Reading a nanobody interface on an Lrp/AsnC-family regulator, one substitution at a time

The surface that the binder covers is a mixed one. Two stretches of helix supply small, greasy and acidic side chains, and the loops that follow them add prolines, a cysteine and lysines. The target is the Lrp/AsnC family leucine-responsive transcriptional regulator from Pedobacter duraquae, possibly only one domain of it. The binder is a nanobody that reaches this surface with its three CDR loops. Both chains are numbered sequentially, so binder numbers do not follow an antibody scheme.

Target sequence: MITQSESTMSKKQEKLDQTDIDILNILQEDGSKTQKEIAGILRRPISGIYDRLKKLERLCGIDRYHIKLDRTKFQKSFDVQILVRLKNNDAGAISSFKTMIQDLPSIYECCRMSGSWDFVLKGNFKYVGELRQLIEHDFEKCPLIKRTAQLIILDKVEFSRPVSLDDIDGIGQDTNNFGPAYTRFYKPLTAN
Starting binder sequence: EVQLQASGGGLVQAGGSLRLSCAASGSIRDFNIFAWYRQSPGKERELVAKSLIEYLEYADSVKGRFTISNDAAKNTVDLQMNSLKPEDTAVYYCNAYRFFSSPGYAPDYNVWGQGTQVTVSS

Co-folded model of the target and the binder:
């Protein structure tokens, strides 16, 4: 049994304070912010930001950094939602469908649904013929699939919604380290 | 061209067991559906067992007695047949199929093996 003091120290090392939360909120708004820029915003030494970033990568599931490309700048294509109803909803059928769909390079998302459809897939296609071939050759002939429907995505409205961090333990443990009112009334980086 | 070869048939007394094997000339990873069918004289070919990755399906007449399985070491799909009955007498065929092919379409996906005779004496 770990002693009380060792257990307390381990929990303390895994908790987030308000500075950690402030860093996460800055990065959720703009993941390209450098350590120097974060340090400037929070009015803290760069070395302190570096140490916290290493902690946050380990503790908070900051898994990867990715760039987001506008696919329309590179080649003409369109996105489709494909609704799928299986003939049989047992665990083996569900698992088998999930495995098989991962072999399709045009499909990039698969969500298990409640209601009258079992899955919603998202795919990207160059031509309508490519989509029709997938549906008629693969999906309609698949013994797991009862029926499908295809919804071509005509337009997207995209915006960022950060994860709410308001209920995280440890908020306020380091309230005296807050910089000026900026950190309490953080605004998006976009102009007013 | 991928070829399938079914083997393991023979004569067995009622209540006995046999294990059929379906070997592929290429990798069985090229397929995602494997099936065993059987055909008695004068009857149409019927499904016995089907494996689609983790989904297994059996004809009602063989449930609890037959088991389909993969043997990765041998590159085969097997049919274990227990508690055999004279009604199980038939030529058994294996079948492999692949759905969800990539662009650049691979060879024919619906491949049948030659049959193997199973005879169950009363």
């Amino acid at each position: 049994m770990i002693t009380q003091s060792e257990s307390t120290m381990s929990k303390k090392q895994e908790k987030l304070d308000q500075t950690d939360i402030d860093i996460l909120n800055i990065l959720q708004e703009d993941g390209s912010k450098t350590q120097k820029e974060i340090a400037g915003i929070l009015r803290r030494p760069i070395s302190g930001i570096y140490d916290r970033l290493k902690k946050l990568e380990r503790l908070c599931g900051i898994d990867r950094y990715h760039i987001k490309l506008d696919r329309t700048k590179f080649q003409k294509s369109f996105d489709v939602q494909i609704l799928v109803r299986l003939k049989n909803n047992d665990a083996g059928a569900i698992s088998s469908f999930k495995t098989m769909i991962q072999d399709l390079p045009s499909i990039y998302e698969c969500c298990r649904m409640s209601g009258s459809w079992d899955f919603v897939l998202k795919g990207n296609f160059k031509y309508v013929g490519e989509l029709r071939q997938l549906i008629e050759h693969d999906f309609e002939k698949c013994p797991l699939i009862k029926r499908t429907a295809q919804l071509i995505i005509l337009d997207k409205v995209e915006f960022s919604r950060p994860v709410s961090l308001d209920d995280i333990d440890g908020i306020g443990q380091d309230t005296n380290n807050f910089g000026p009112a900026y950190t309490r009334f953080y605004k998006p980086l976009t102009a007013n | 061209e991928v070829q399938l070869q079914a083997s393991g048939g023979g004569l067995v007394q009622a209540g006995g067991s046999l294990r059929l094997s379906c070997a592929a000339s290429g990798s069985i990873r090229d397929f995602n559906i494997f099936a065993w069918y059987r055909q008695s004289p004068g009857k149409e070919r019927e499904l016995v067992a089907k494996s689609l990755i983790e989904y297994l399906e059996y004809a009602d007449s063989v449930k609890g007695r037959f088991t389909i399985s993969n043997d990765a070491a041998k590159n085969t799909v097997d049919l274990q047949m227990n508690s055999l009955k004279p009604e199980d007498t038939a030529v058994y065929y294996c079948n492999a199929y692949r759905f969800f092919s990539s662009p650049g379409y691979a060879p024919d996906y619906n491949v049948w093996g030659q049959g193997t005779q199973v005879t169950v004496s009363s």

The structures here are modelled, and "superior" or "inferior" reflects a computed score of the interface, not a measured affinity.

In the starting model, I33 of CDR1 rests on the target's P143. In CDR2, L52 lies against target M100, P143 and L144, I53 covers S96, T99 and M100, and Y55 reaches N88, A93 and L144, among others. In CDR3, F99 meets target K141, C142 and P143, while F100 sits among M100, L104, D138, F139 and C142. This is the first template. Each step alters the current template, which changes only when a variant is superior.

Take two CDR3 aromatics first. Y97 has no lasting target contact, whereas F100 packs against the target residues just listed and bonds to D138 through its own backbone. What does Y97D/F100Y do? The pair is inferior by the score, so the template stays. The model gives no reliable placement for either new side chain, so the contacts do not show which substitution is at fault, or why.

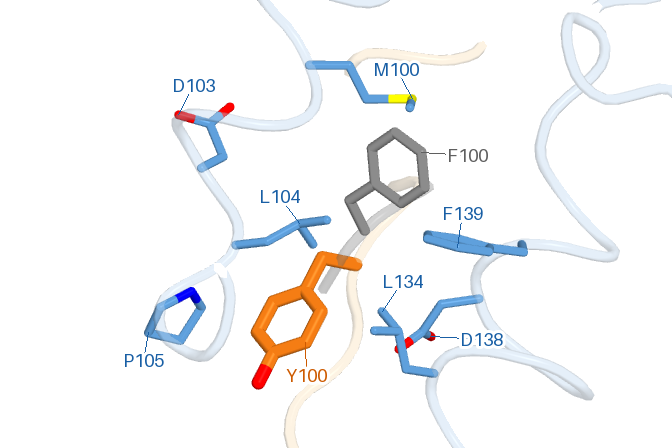
F100Y in close-up, with the old side chain gray, the new one orange and target residues including M100, L104, D138 and F139 blue. These views use one predicted model apiece and draw its polar contacts as dashes; the description keeps to bonds found in a majority of the models.

Now consider N32T/L52R. N32, in CDR1, only grazes target M100; L52, in CDR2, packs on M100, P143 and L144 and bonds to S96 through its backbone. Can this spot take a charged side chain? By the score the variant is inferior, and the template is kept. No dependable new contacts can be read. A likely reason is that arginine brings charge to a largely nonpolar patch, though N32T came along with it.

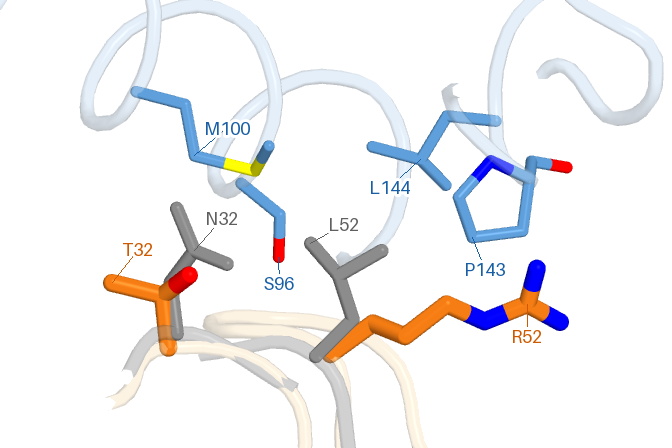
L52R and N32T laid onto the earlier design's pose, with target S96, M100, P143 and L144.

The next step pairs I53F in CDR2 with N110E in CDR3. I53 packs on target S96, T99 and M100, and N110 touches nothing steadily. What do a larger aromatic and a new negative charge bring? The variant is superior by the score and becomes the template. F53 keeps the same three contacts, E110 forms a salt bridge with target K141, and the pose shifts so that I33 and K50 also engage K141. Attraction between opposite charges probably helps, but the two substitutions are not separated.

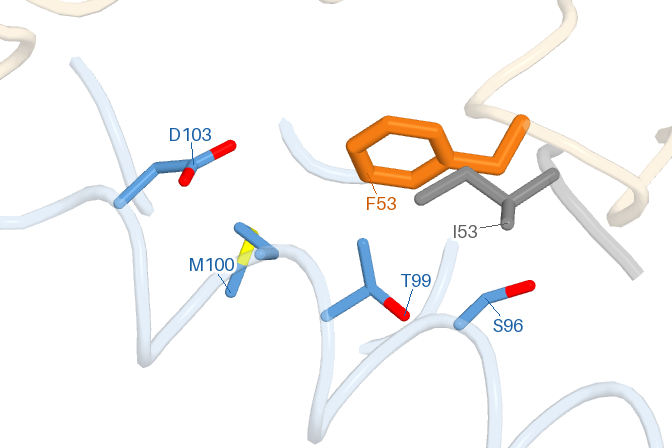
I53F in close-up, with target S96, T99, M100 and D103.

Two CDR3 residues at the edge of the contact come next: R98, which lightly brushes target D138, and P103, which lightly brushes the target's D103 and P105. How does R98S/P103D fare? It is far inferior by the score, and the template is unchanged. The new side chains cannot be placed with confidence. Both substitutions make the binder more negative near acidic target residues, so repulsion is a plausible cause, with the blame unassigned.

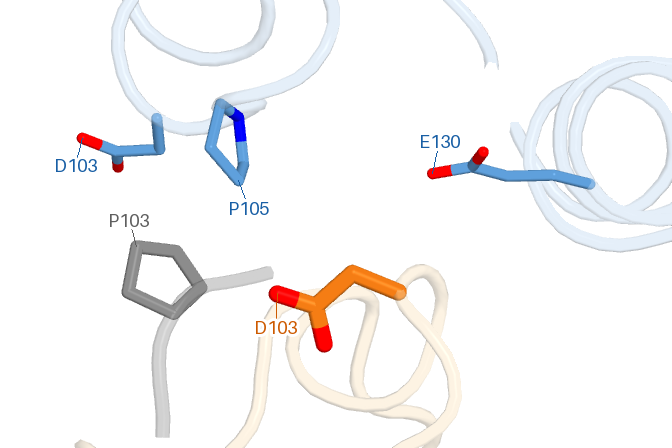
P103D laid onto the earlier design's pose, with target D103, P105 and E130.

In CDR2, L52 now packs on target P143 and L144, while E57 forms a salt bridge with K87 and also touches P143. Would L52Y/E57M serve as well? No: it is far inferior by the score, and the template remains. The modelled pose is too uncertain to give new contacts. Tyrosine is bulkier than leucine and may not fit the same space, but this pair alone cannot say which substitution matters more.

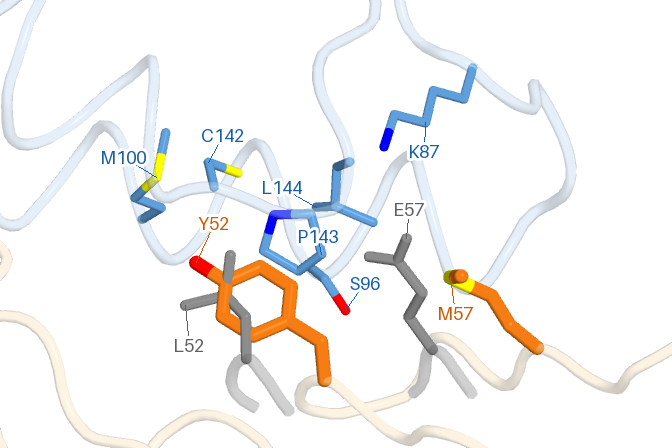
L52Y and E57M in close-up, with target residues including K87, M100, P143 and L144.

S101, in CDR3, is small and holds target D138 through a backbone hydrogen bond. What if it becomes arginine, as S101R, with nothing else altered? The score puts this variant far below the template, which is retained. No trustworthy arrangement emerges for R101. Since this substitution stands alone, the loss belongs to it, and the likeliest reason is size: a long side chain replaces a very short one.

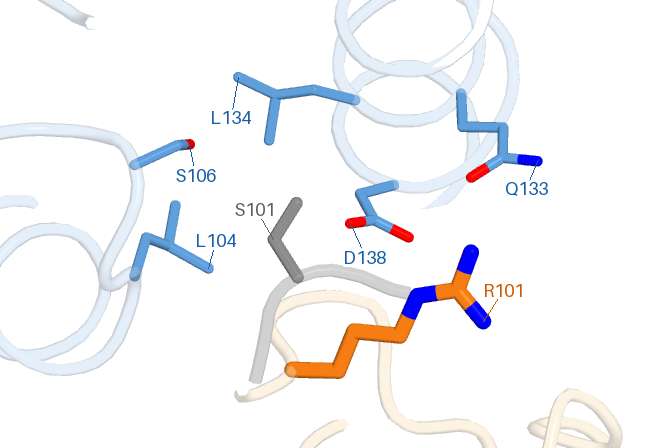
S101R laid onto the earlier design's pose, with target L104, S106, Q133, L134 and D138.

Next, I33M in CDR1 exchanges one nonpolar side chain for another. I33 packs on target K141 and P143. Is being nonpolar enough here? The methionine variant is inferior by the score, so isoleucine stays in the template. M33 keeps P143 but loses K141. Around it, K50 loses its bond to the K141 backbone, E57 its salt bridge with K87 and Y97 its hydrogen bond to D138, although F99 and D108 gain contacts with K141. Methionine's more flexible chain may hold this spot less firmly.

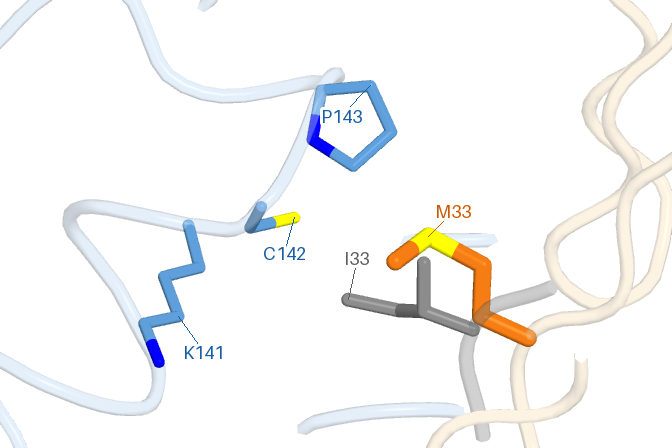
I33M in close-up, with target K141, C142 and P143.

Return to F100 in CDR3. In the shifted pose it packs on target Q133 and keeps its backbone bond to D138. What does F100R do to this arrangement? It is superior by the score and becomes the template. R100 holds both contacts and adds packing on H137. A long, polar side chain probably suits the polar pair Q133 and H137 better than a phenyl ring does.

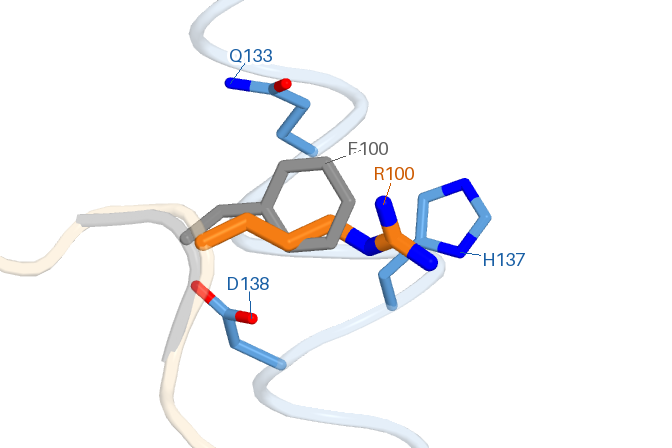
F100R in close-up, with target Q133, H137 and D138.

I33S/F99K makes two nonpolar anchors polar at once. I33 lies on target K141 and P143; F99, in CDR3, lies on M100, L104 and D138. Does the interface hold? By the score it is far inferior, and the template is left as it was. Neither new side chain has a position worth trusting. Loss of nonpolar packing is the natural suspect, though the contributions of the two positions remain tangled.

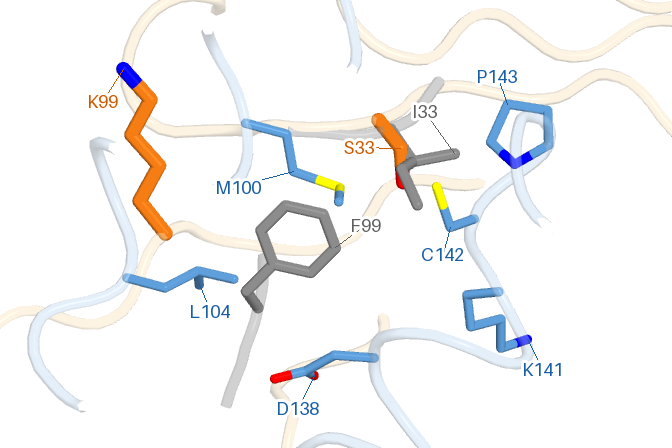
F99K and I33S laid onto the earlier design's pose, with target residues including M100, L104, K141 and P143.

E57 in CDR2 reaches target K87 with a salt bridge and P143 by packing. How much is the charge worth? E57I tests it alone, and the result is level with the template by the score, so the glutamate is kept. I57 still packs on P143 but has no salt bridge, and E54 also loses its hydrogen bond to S95. The retained nonpolar contact may offset what the lost charge pairing gave.

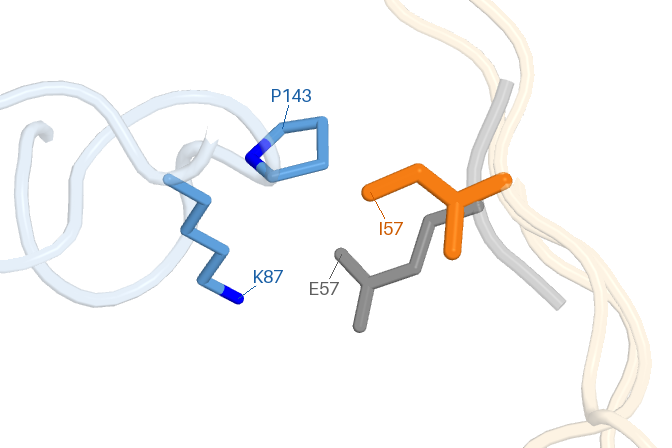
E57I in close-up, with target K87 and P143.

The next two substitutions are conservative: L56V in CDR2, at a position with no steady target contact, and E110D in CDR3, where the glutamate pairs with target K141. Can such small trims register? The variant is superior by the score and becomes the template. V56 still touches nothing steadily, and D110 keeps the salt bridge. The listed contacts therefore do not explain the gain, nor do they divide it between the two.

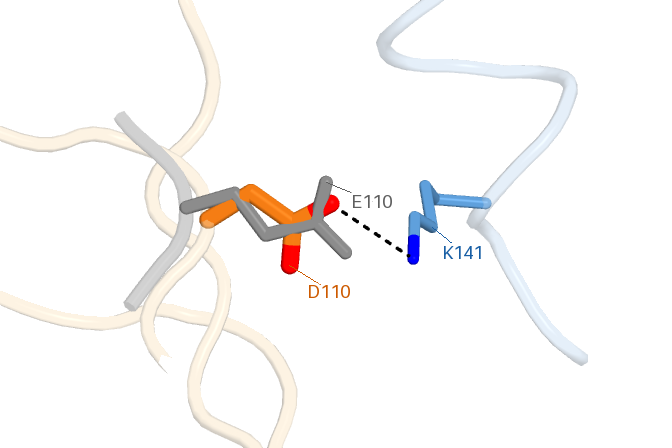
E110D in close-up, with target K141.

K50 in CDR2 uses its side chain to hydrogen-bond the backbone of target K141, and it packs on P143. P103 in CDR3 packs on P105. What follows from K50L/P103L? The variant is far inferior by the score, and the template stands. L50 keeps P143 and L103 keeps P105, but the bond to K141 is gone, as are I33's contact with K141, Y55's bond to N88 and E57's salt bridge. Leucine cannot replace lysine's polar end, a probable part of the loss, though P103L may share it.

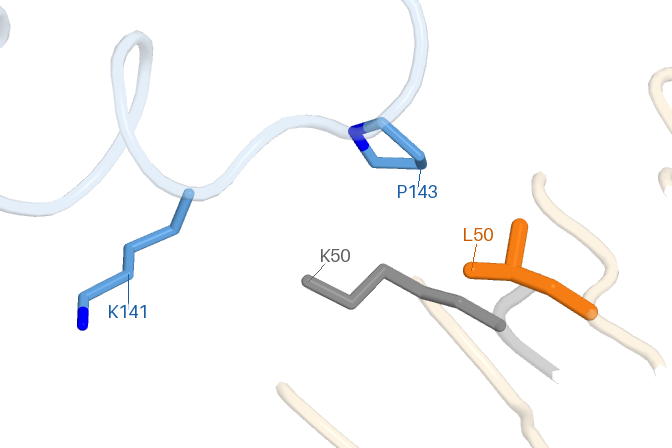
K50L in close-up, with target K141 and P143.

Y55 in CDR2 packs on target A93, P143 and L144, hydrogen-bonds N88 with its side chain and meets S96 through its backbone. R100 packs on Q133 and H137 and bonds to Q133 and D138 through its backbone. Does Y55F/R100K, a close mimic of both, change the ranking? It comes out about even by the score, so the template holds. F55 keeps the packing but neither hydrogen bond; K100 keeps both backbone bonds and Q133 but not H137. The shared aromatic ring and positive charge probably preserve most of what counts.

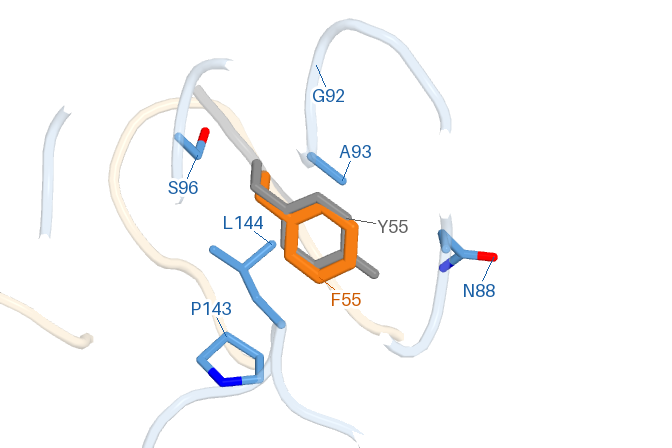
Y55F in close-up, with target residues including N88, A93, S96, P143 and L144.

F53, in CDR2, covers target S96, T99 and M100. Does this site need an aromatic ring, or will the smaller F53L do? The leucine variant is superior by the score and becomes the template. L53 touches the same three residues, while neighboring L52 loses L144. The contact pattern does not account for the gain; it shows only that the ring is not required.

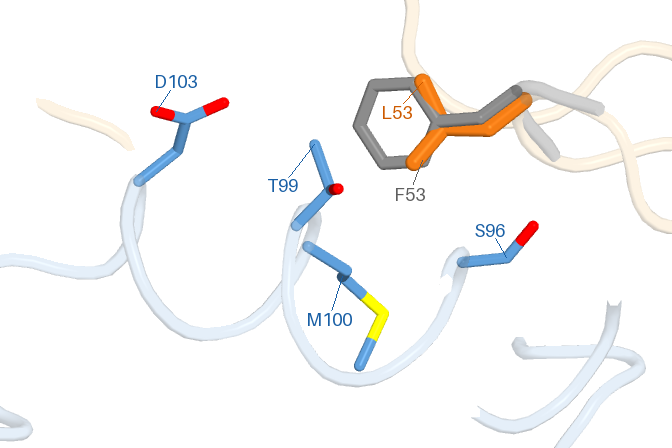
F53L in close-up, with target S96, T99, M100 and D103.

Two neighbors in CDR3 change in R100H/S101N. R100 has the contacts described above, and S101 now bonds target D138 with both backbone and side chain. Can other polar residues stand in? By the score the pair neither gains nor loses appreciably, and the template is kept. H100 packs on Q133 and bonds D138 with both side chain and backbone, but gives up H137 and the backbone bond to Q133. N101 packs on L104 and L134, bonds S106 and keeps its backbone bond to D138. New polar contacts may compensate for the lost ones.

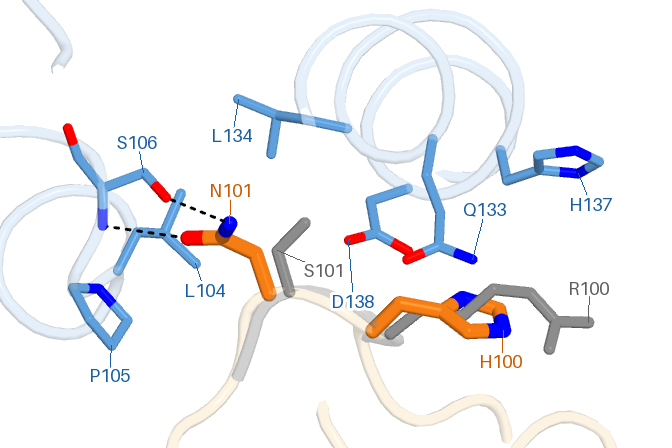
S101N and R100H in close-up, with target residues including S106, Q133, L134, H137 and D138.

Finally, Y55K/F99R replaces two aromatics with positive charges. Y55 packs on target A93, P143 and L144 and bonds N88; F99 packs on M100 and D138. Can charge do the work of the rings? The variant is far inferior by the score, and the template is unchanged. Neither K55 nor R99 settles into a credible position. Loss of aromatic packing is the likely cause, with no way to divide it between the two.

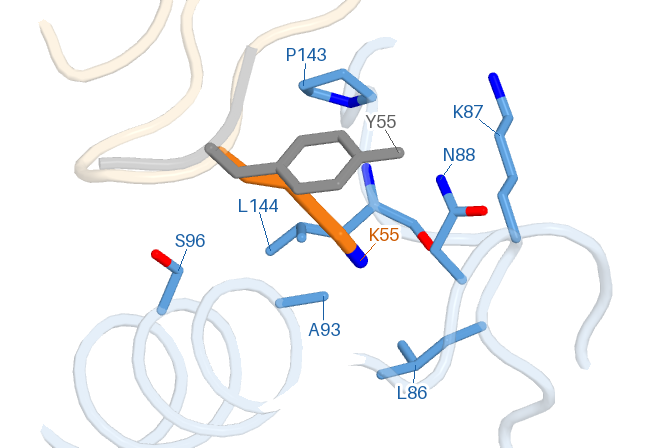
Y55K laid onto the earlier design's pose, with target residues including N88, A93, S96, P143 and L144.

The last template is therefore the overall best. It carries I53L, L56V, F100R and N110D relative to the start, and is far superior to it by the score.

Final binder sequence: EVQLQASGGGLVQAGGSLRLSCAASGSIRDFNIFAWYRQSPGKERELVAKSLLEYVEYADSVKGRFTISNDAAKNTVDLQMNSLKPEDTAVYYCNAYRFRSSPGYAPDYDVWGQGTQVTVSS

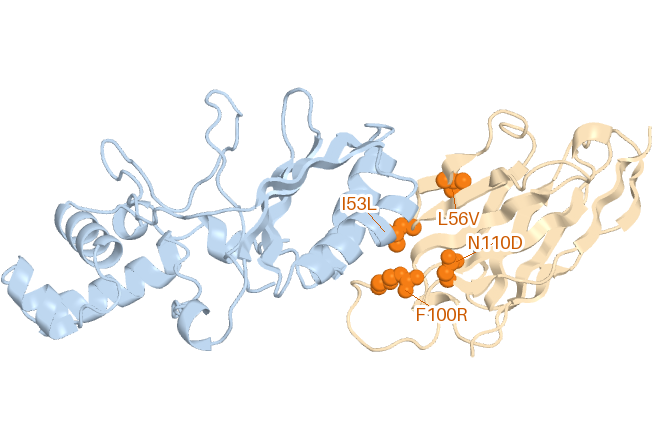
The whole final complex, with the target pale blue, the binder pale orange and the side chains that differ from the start shown as orange spheres.

What does this target want from a binder? The predictions favor a nonpolar core in CDR1 and CDR2. Position 33 does best with isoleucine, since methionine alone is inferior. Position 52 favors leucine against target M100 and P143; arginine and tyrosine both appear in inferior pairs. Position 53 wants a nonpolar side chain over S96, T99 and M100, and leucine beats phenylalanine there. Position 55 favors an aromatic ring, with the hydroxyl apparently optional.

Around that core, polar chemistry has its places. Lysine at 50 is favored for its bond to the K141 backbone, and an acid at 110 for its salt bridge with K141, though neither was tested alone. The acid at 57 looks dispensable, because isoleucine performs equally. In CDR3, position 99 favors phenylalanine over lysine or arginine, again judged only from pairs. Position 100 suits arginine near Q133 and H137, with lysine and histidine tolerated in their pairs. Position 101 should stay small or modest in size: arginine is costly, while asparagine is tolerated alongside R100H. The main things to avoid are charges within the nonpolar core and, more tentatively, an added acid at 103, close to the target's own D103.